# Mutating a minibinder against a BACON domain-containing protein

The surface this binder covers is mainly a stretch of β-strands on a BACON domain-containing protein from Sphingobacteriaceae. There, isoleucine and valine side chains lie among serines, threonines and glycines.

Target sequence: MKKVTRWMALSLAVALIVSVSSCKKDKDSPNGTHKIVYKAEISGGGQISTAIFTNAQGDQTTQTDVNTTTWTSAELTIPESVQVIGFGCSGSGATASSTLKIQIYVDGNLVKENTGTGTILTASTTYSF

Starting design, a 63-residue minibinder: EVDFKLKKGNAYFLIIITKDKDGKKVYEFFFSARNLSEIAITVPESDAEPVFKMLLSMFESAQ

Predicted complex (target, then binder):
């Protein structure tokens, strides 16, 4: 019975998928893909526990139990029809001066960077093409 | 069973608090903002605050 509420949220996700088919984007862009890499690194001790990022299908991938000081996605090929990508990480710092830095690379270029500091580490950012 | 809800237009941020089979709290986050498809993630209570803060910041900046 407690799973019923998850189904309600999943139903909302399904409705959004239907909306995506109406796409405002022109589709005549075969060269219109982007190579995306997401990177995260903790300095000063700690570990990343969660990473969330826009995947090659334009959906959001979540990874839990990361448990590392660095994290890097595979290189993703994202179609031009995806207008916005997001990246976020959370974790714990070993000290109040521990720092989490996240980066989005598009076609080899650093386009977004953000940081968080402390024993509770969070950082997130979005990039619009 | 929704324990926290923000909605603006097509954007939403939902939290459902449930228990696993050992009786420990788990937090289910569902988040969507304009032009991002839904994020759905389930974490133990110990990770809930960092994940909540991260997603809330994304929700506010996406407005």
């Amino acid at each position: 019975m407690k799973k019923v509420t998850r189904w309600m949220a999943l139903s909302l996700a399904v409705a959004l998928i239907v909306s995506v088919s109406s796409c405002k984007k022109d589709k005549d862009s075969p060269n219109g893909t982007h190579k995306i890499v997401y990177k995260a690194e903790i300095s000063g001790g700690g570990q990343i526990s969660t990473a969330i990022f826009t995947n090659a299908q334009g959906d959001q991938t979540t990874q839990t139990d990361v448990n590392t000081t660095t994290w890097t996605s595979a290189e993703l090929t994202i179609p031009e029809s995806v207008q916005v990508i997001g990246f976020g990480c959370s974790g714990s710092g070993a000290t109040a001066s521990s720092t989490l830095k996240i980066q989005i690379y598009v076609d080899g270029n650093l386009v977004k960077e953000n940081t968080g500091t402390g024993t509770i580490l969070t950082a997130s950012t979005t990039y619009s093409f | 069973e929704v324990d926290f809800k923000l909605k603006k237009g097509n954007a939403y941020f939902l939290i459902i608090i449930t228990k696993d089979k050992d009786g420990k709290k788990v937090y289910e986050f569902f988040f969507s903002a304009r032009n991002l498809s839904e994020i759905a993630i389930t974490v133990p209570e110990s990770d809930a605050e960092p994940v909540f803060k991260m997603l809330l910041s994304m929700f506010e900046s996406a407005q």

All structures, and all verdicts on whether a mutation helps, hurts or preserves binding, are computed rather than measured. Each mutant is built on the current lead, the best design so far, and compared with it. Mutations are always in the binder, and target residues are labelled as such.

## Y12Q and F30H

Problem: Y12Q and F30H replace aromatic strand residues that have no steady target contact. Would this mutant lose grip?

Solution: No, its predicted grip stays about the same, and the lead stands. Neither new residue engages the target, which probably explains the tolerance. Elsewhere, binder S57 gains a hydrogen bond to target S124, while binder L36 leaves target V84 and I85.

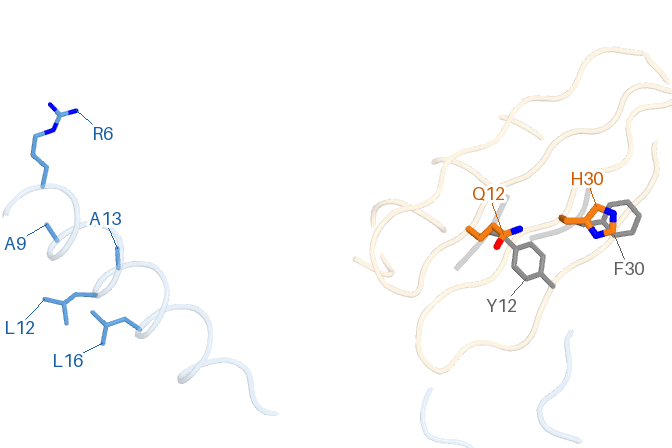
Y12Q and F30H with target R6, A9, L12, A13 and L16, showing old side chains in gray, new ones in orange and target residues in blue. Dashes in these pictures mark polar contacts in a single prediction; some don't hold up in repeat predictions, and the text doesn't count them.

## N35S and S37F

Problem: Loop residue N35 has no steady contact, while S37 hydrogen-bonds to target D59, Q60 and the G58 backbone. Would I regret ordering N35S with S37F?

Solution: Probably; predicted binding gets worse. The pose shifts, S35 stays free, and F37 lies against target Q60, V84, I85, G86 and T126. This packing may not repay the lost hydrogen bonds, though neither mutation is tested alone.

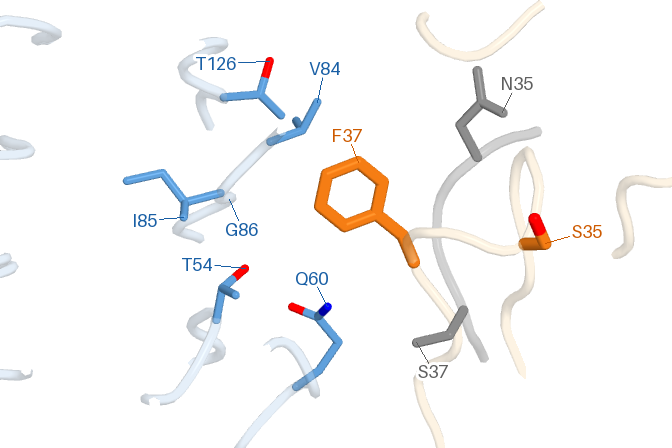
S37F and N35S with target Q60, V84, I85, G86 and T126.

## N35H

Problem: N35H puts a ring in place of that same uninvolved asparagine. Does the binder attach better?

Solution: No, it is predicted to attach about as before, so the lead stays. In a shifted pose, H35 rests on target V84 and binder S57 bonds to target S124. Binder M54 trades packing on target T122 for a backbone hydrogen bond. These changes apparently add little overall.

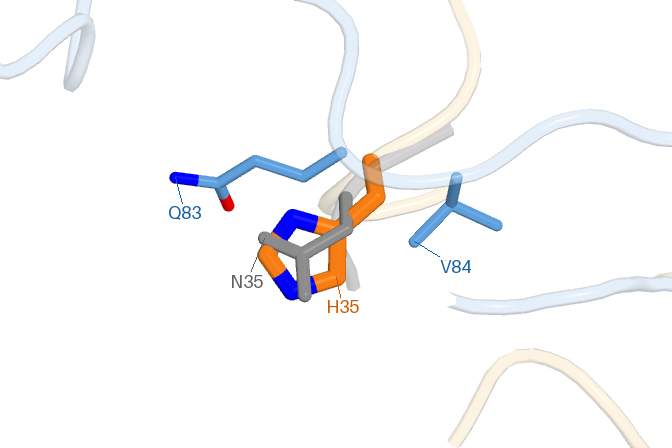
N35H with target Q83 and V84.

## P50L

Problem: P50, early in the binder's helix, rests against target I120. Would P50L weaken the grip?

Solution: Yes, the predicted grip loosens greatly, and no reliable bound arrangement emerges. Leucine is also hydrophobic, so the position probably depends on proline's compact shape or rigid backbone.

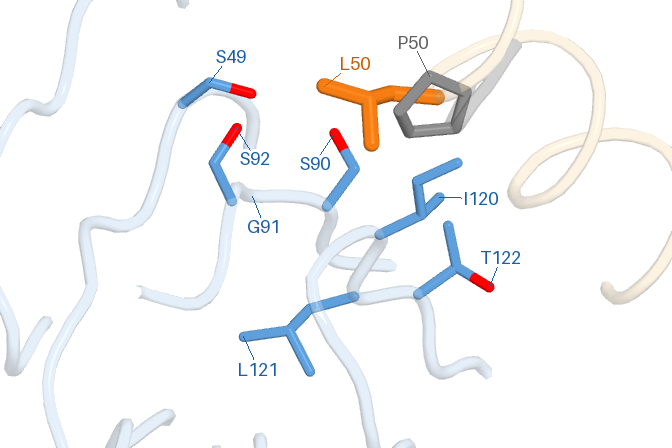
P50L with target S90, G91, I120, L121 and T122.

## F30Y and V51T

Problem: Strand residue F30 has no steady contact, and helix residue V51 packs against target T50. Is F30Y with V51T an order I'd regret?

Solution: Probably; computed binding declines. Y30 remains uninvolved, and T51 only grazes target T50 and S90. Exchanging a methyl for a hydroxyl plausibly spoils a nonpolar contact, although F30Y may contribute.

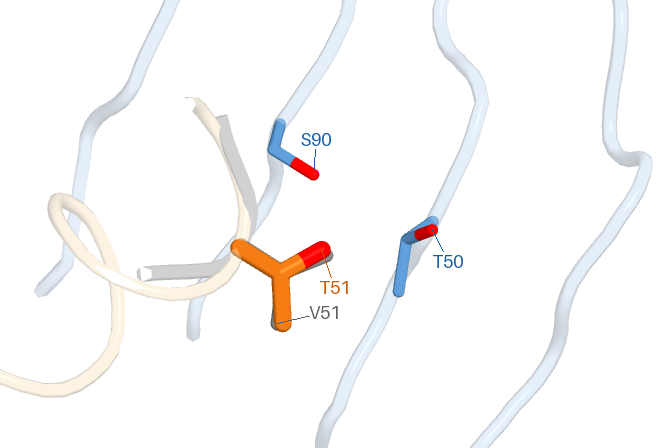
V51T with target T50 and S90.

## S37L and V51N

Problem: S37L replaces the serine bonded to target G58, D59 and Q60, and V51N replaces the valine on target T50. Is attachment any better?

Solution: No, it is predicted to be far poorer, with no convincing placement on the target. A polar contact turns greasy and a greasy one turns polar, so either mutation could be responsible.

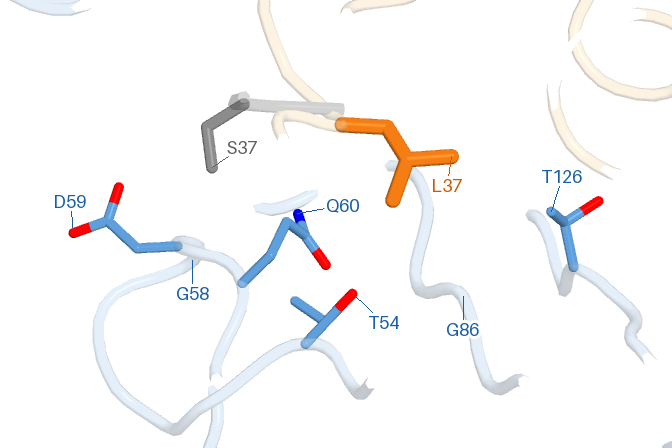
S37L, overlaid on the lead's pose, with target G58, D59 and Q60.

## L36S and I39L

Problem: Loop residue L36 covers target Q60, V84 and I85, and strand residue I39 meets target I52 and Q60. Would L36S with I39L lose grip?

Solution: Yes, the modelled grip is much looser, and the binder's position becomes uncertain. Serine lacks leucine's hydrophobic bulk, and leucine lacks the β-branching that suits a strand. Either loss could matter.

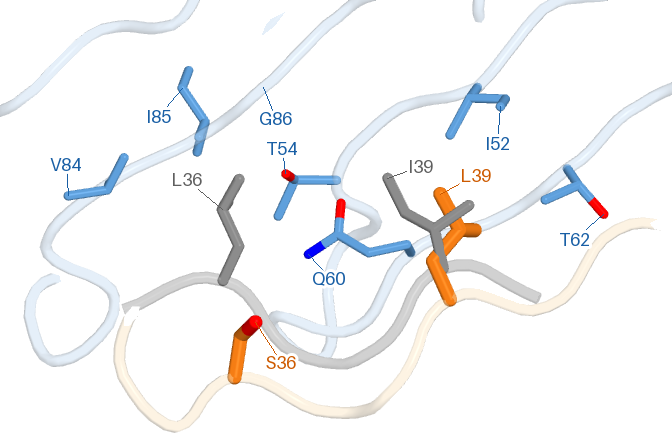
L36S and I39L, overlaid on the lead's pose, with target I52, Q60, V84 and I85.

## M54G

Problem: M54 reaches from the helix to target I52, G88, C89, S90 and T122. Would I be sorry to order M54G?

Solution: Very likely; predicted binding falls sharply, leaving no trustworthy pose. Methionine probably fills the shallow space over the target's small residues. Glycine would leave that space empty and could also destabilize the helix.

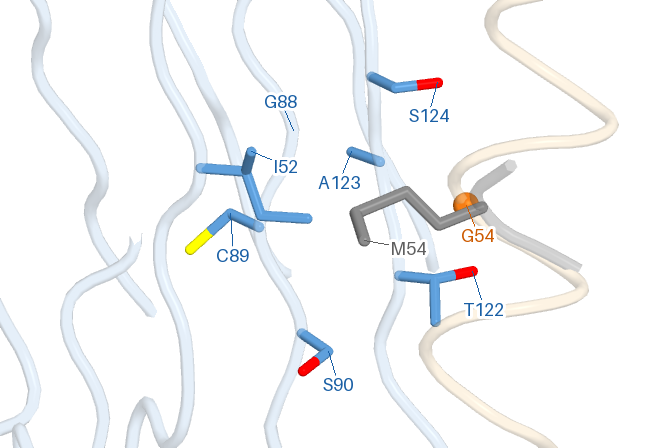
M54G with target I52, G88, C89, S90 and T122.

## N35G and K53R

Problem: Loop residue N35 has no steady contact, and helix residue K53 just brushes target T122. After N35G and K53R, does the binder attach better?

Solution: Yes, it is predicted to attach far better, and this mutant becomes the current lead. G35 grazes target V84, and R53 packs against target I120. The gain comes despite binder D47 now lying near the like-charged target D65. Arginine may offer a broader packing surface and glycine may ease the loop's turn, but the credit cannot be divided.

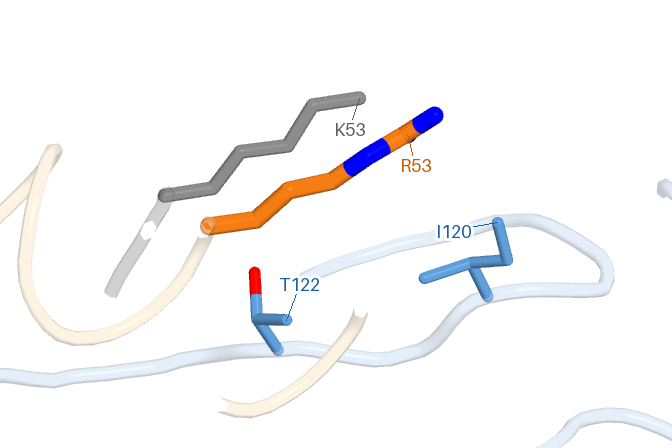
K53R with target I120 and T122.

## D3E and V51T

Problem: Strand residue D3 has no steady contact, while V51 sits on target T50. Would D3E with V51T loosen the grip?

Solution: Yes, the predicted grip loosens greatly. E3 only skims target M8, and T51 leaves target T50, barely reaching S90. Binder L36 loses target Q60 and G86. Binder M54 and S57 gain hydrogen bonds to target S124, but these apparently cannot offset the lost packing.

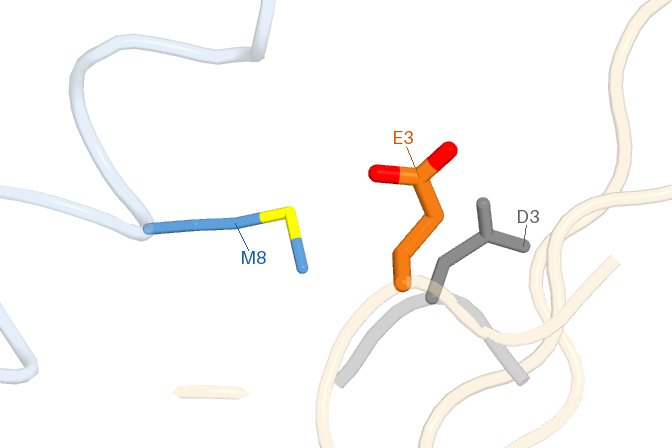
D3E with target M8.

## M58A

Problem: Helix residue M58 lies against target S124. Is M58A something I'd regret ordering?

Solution: Very likely; computed binding is much worse, and no dependable pose is found. Alanine suits a helix, so the likelier problem is that it is too short to supply methionine's packing.

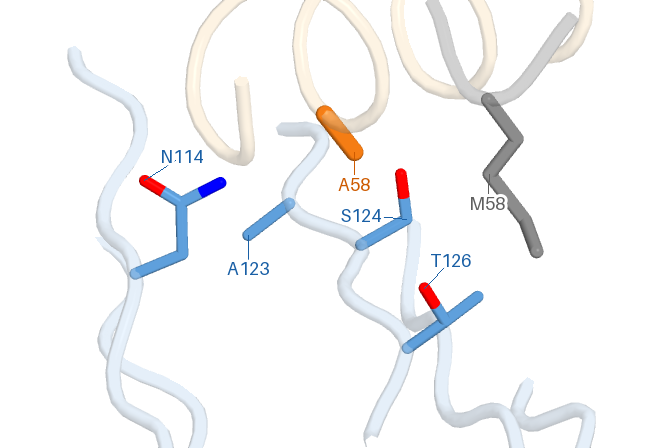
M58A, overlaid on the lead's pose, with target A123, S124 and T126.

## E1P

Problem: E1, the binder's first residue, has no steady target contact. Does E1P make the binder attach better?

Solution: Yes, predicted attachment improves, and E1P joins N35G and K53R in the current lead. P1 has no steady contact either, so the interface does not explain the gain.

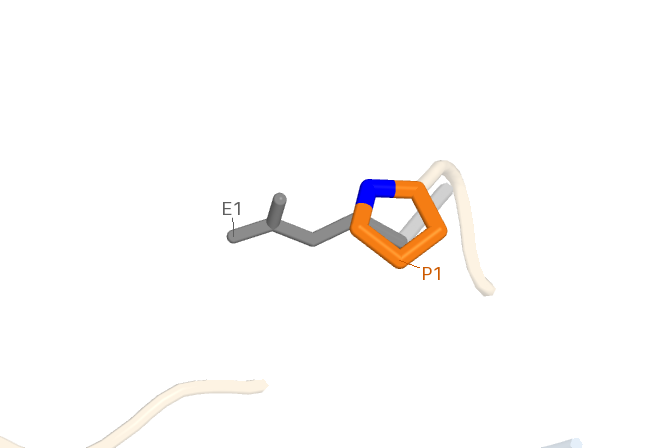
E1P, with no target residue close enough to draw.

## E38R

Problem: Loop residue E38 makes glancing contact with target Q60. Would reversing its charge with E38R cost grip?

Solution: Yes, the modelled grip loosens. R38 touches target Q60 just as lightly, so the contacts offer no explanation.

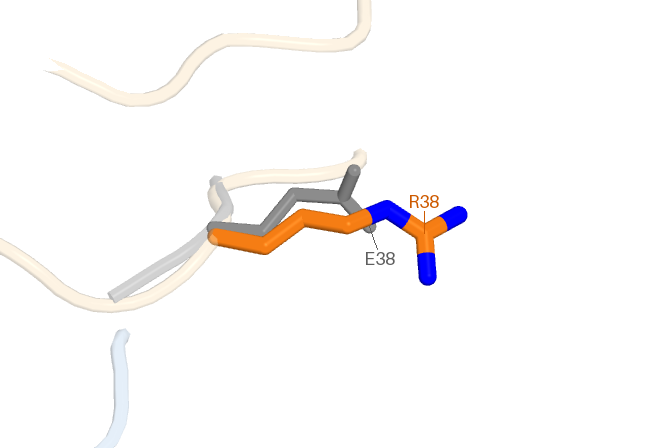
E38R, with no target residue near enough to show.

## D3E and P50A

Problem: D3 has no steady partner on the target, and P50 leans on target I120. Would I regret ordering D3E with P50A?

Solution: Very likely; predicted binding drops steeply. E3 stays free, and A50 only skims target S90, G91 and I120 through T122. Binder M54 gains backbone hydrogen bonds but stops packing on target S90 and T122. As with leucine, losing proline may unseat the helix, though D3E could share the blame.

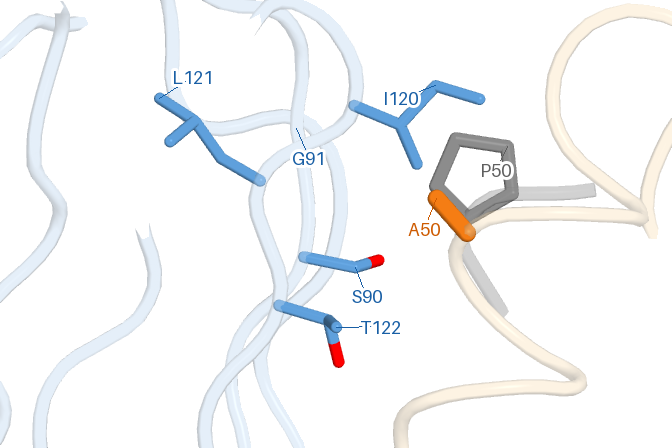
P50A with target S90, G91, I120, L121 and T122.

## I41V

Problem: Strand residue I41 touches target I52, T62 and T64. Is attachment better after I41V?

Solution: No, it is predicted to be about as before, and the lead is kept. V41 retains only target T62. Valine preserves the β-branched shape, and the lost contacts seem to matter little.

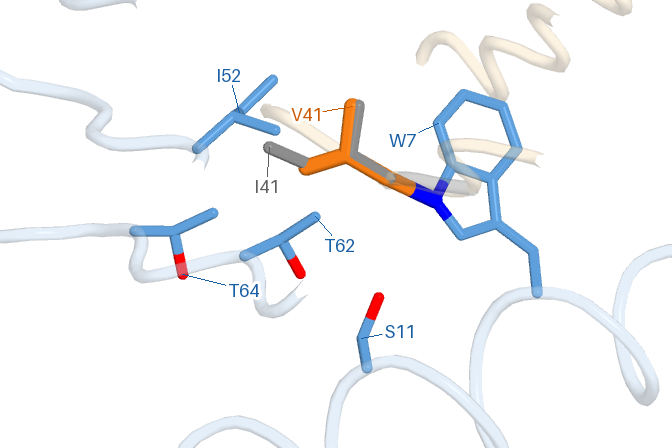
I41V with target I52, T62 and T64.

## P50A and M58F

Problem: In the helix, P50 meets target I120 and M58 meets target S124. Would P50A with M58F lose grip?

Solution: Yes, the predicted grip is far looser. A50 again makes only faint contacts, while F58 spreads over target G86, F87, G88, S124 and T126. Binder S37 loses its bond to the target G58 backbone. The ring either fails to make up for the missing proline or adds strain of its own.

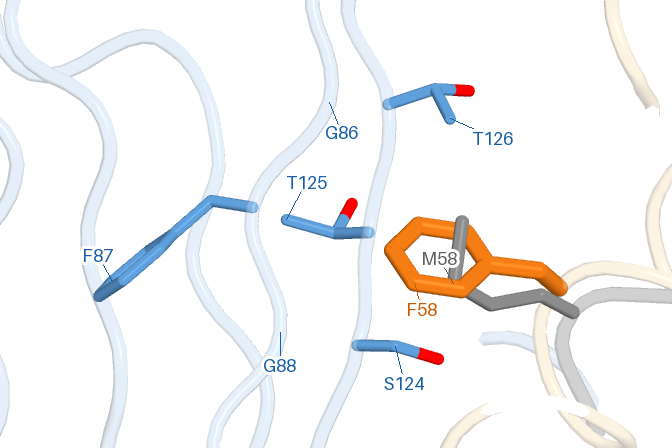
M58F with target G86, F87, G88, S124 and T126.

## F13L

Problem: Strand residue F13 has no steady target contact. Is F13L an order I'd regret?

Solution: Probably; computed binding gets worse. L13 does not engage the target either, so the contacts leave this unexplained. The ring may support the binder's own fold.

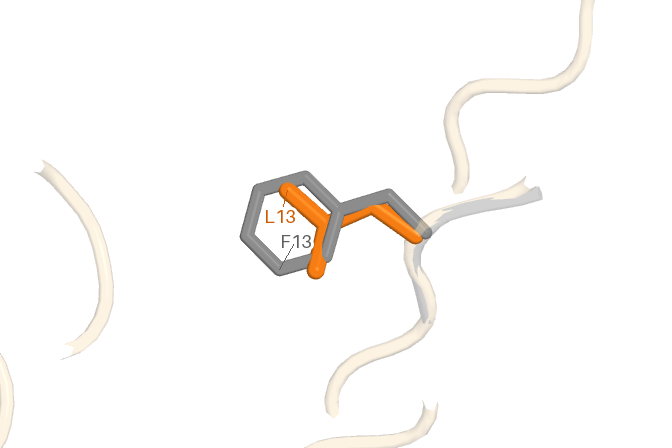
F13L, with no target residue within drawing range.

## D3E

Problem: D3E, this time alone, lengthens an acidic side chain that has no steady contact. Does the binder attach better?

Solution: No, it is predicted to attach less well. E3 grazes target V4 and binder F4 packs there, while binder M54 loses target S90. The cause is unclear, but D3E may account for part of the losses in the earlier pairs containing it.

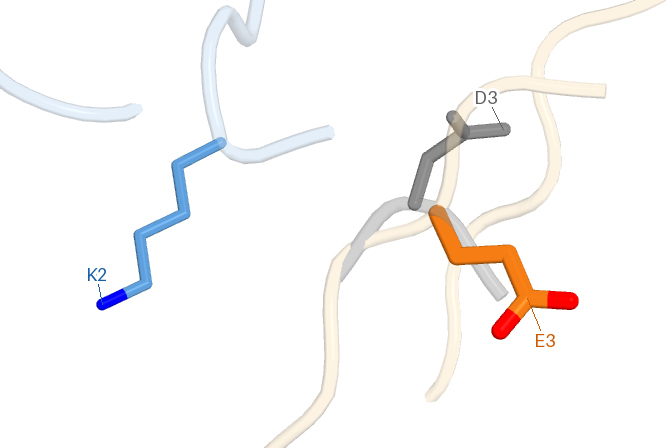
D3E with target K2.

## V51T and M58F

Problem: V51 rests on target T50, and M58 on target S124. Would V51T with M58F weaken the grip?

Solution: Yes, the modelled grip loosens greatly. T51 leaves target T50 and hardly touches S90. F58 covers target G86 through G88 and S124 through T126, with a backbone hydrogen bond to S124. Again, wider contact at position 58 may not repay weaker packing earlier in the helix, though neither mutation is isolated.

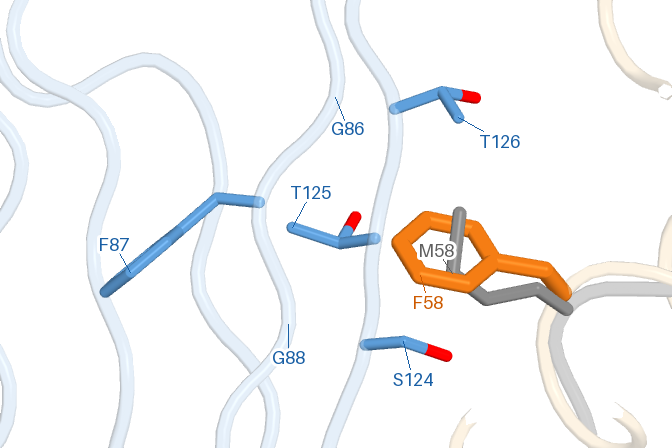
M58F with target G86, F87, G88, S124, T125 and T126.

## The final design

The best design carries E1P, N35G and K53R. It is predicted to bind far better than the starting design, and its interface is modelled with confidence.

Final sequence: PVDFKLKKGNAYFLIIITKDKDGKKVYEFFFSARGLSEIAITVPESDAEPVFRMLLSMFESAQ

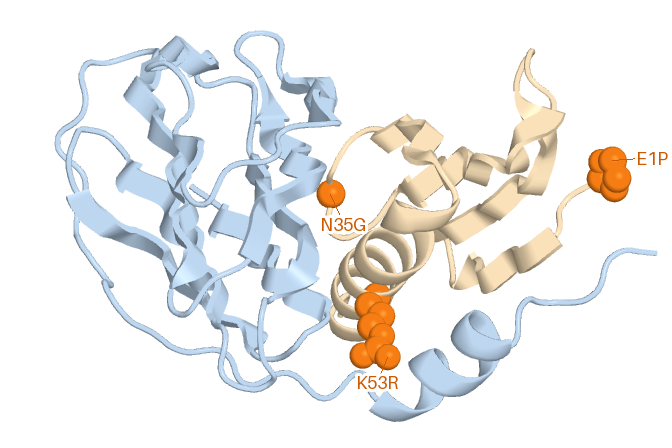
The final complex, with the target pale blue, the binder pale orange and the mutated side chains as orange spheres.

## What this target wants from a binder

The predictions favor a helix that packs closely against the target's strands. It needs a compact proline at position 50 against target I120, a long, flexible methionine at 54 over target G88 through S90, and another methionine at 58 on target S124. A nonpolar valine at 51, against target T50, also appears preferred, although it is only ever changed alongside other residues.

Beside the helix, paired mutations suggest keeping hydrophobic L36 and I39 and a small hydrogen-bonding residue at 37, facing target G58 and Q60. Position 41 accepts isoleucine or valine. G35 and R53 are favored as a pair, and P1 helps for reasons the contacts do not show.

The final model also engages a target helix. Binder Y27 and F52 pack on target W7 and M8, binder L56 meets target L12 and A15, and binder R53 hydrogen-bonds to target S11. The individual value of these contacts is untested.

The predictions argue against replacing P50, shrinking M54 or M58, making position 51 polar, or putting hydrophobic bulk at 37. They also disfavor D3E, F13L and E38R, so a residue with little target contact is not automatically free to change. Nor does wider contact guarantee better predicted binding, as the mutants carrying F37 or F58 show.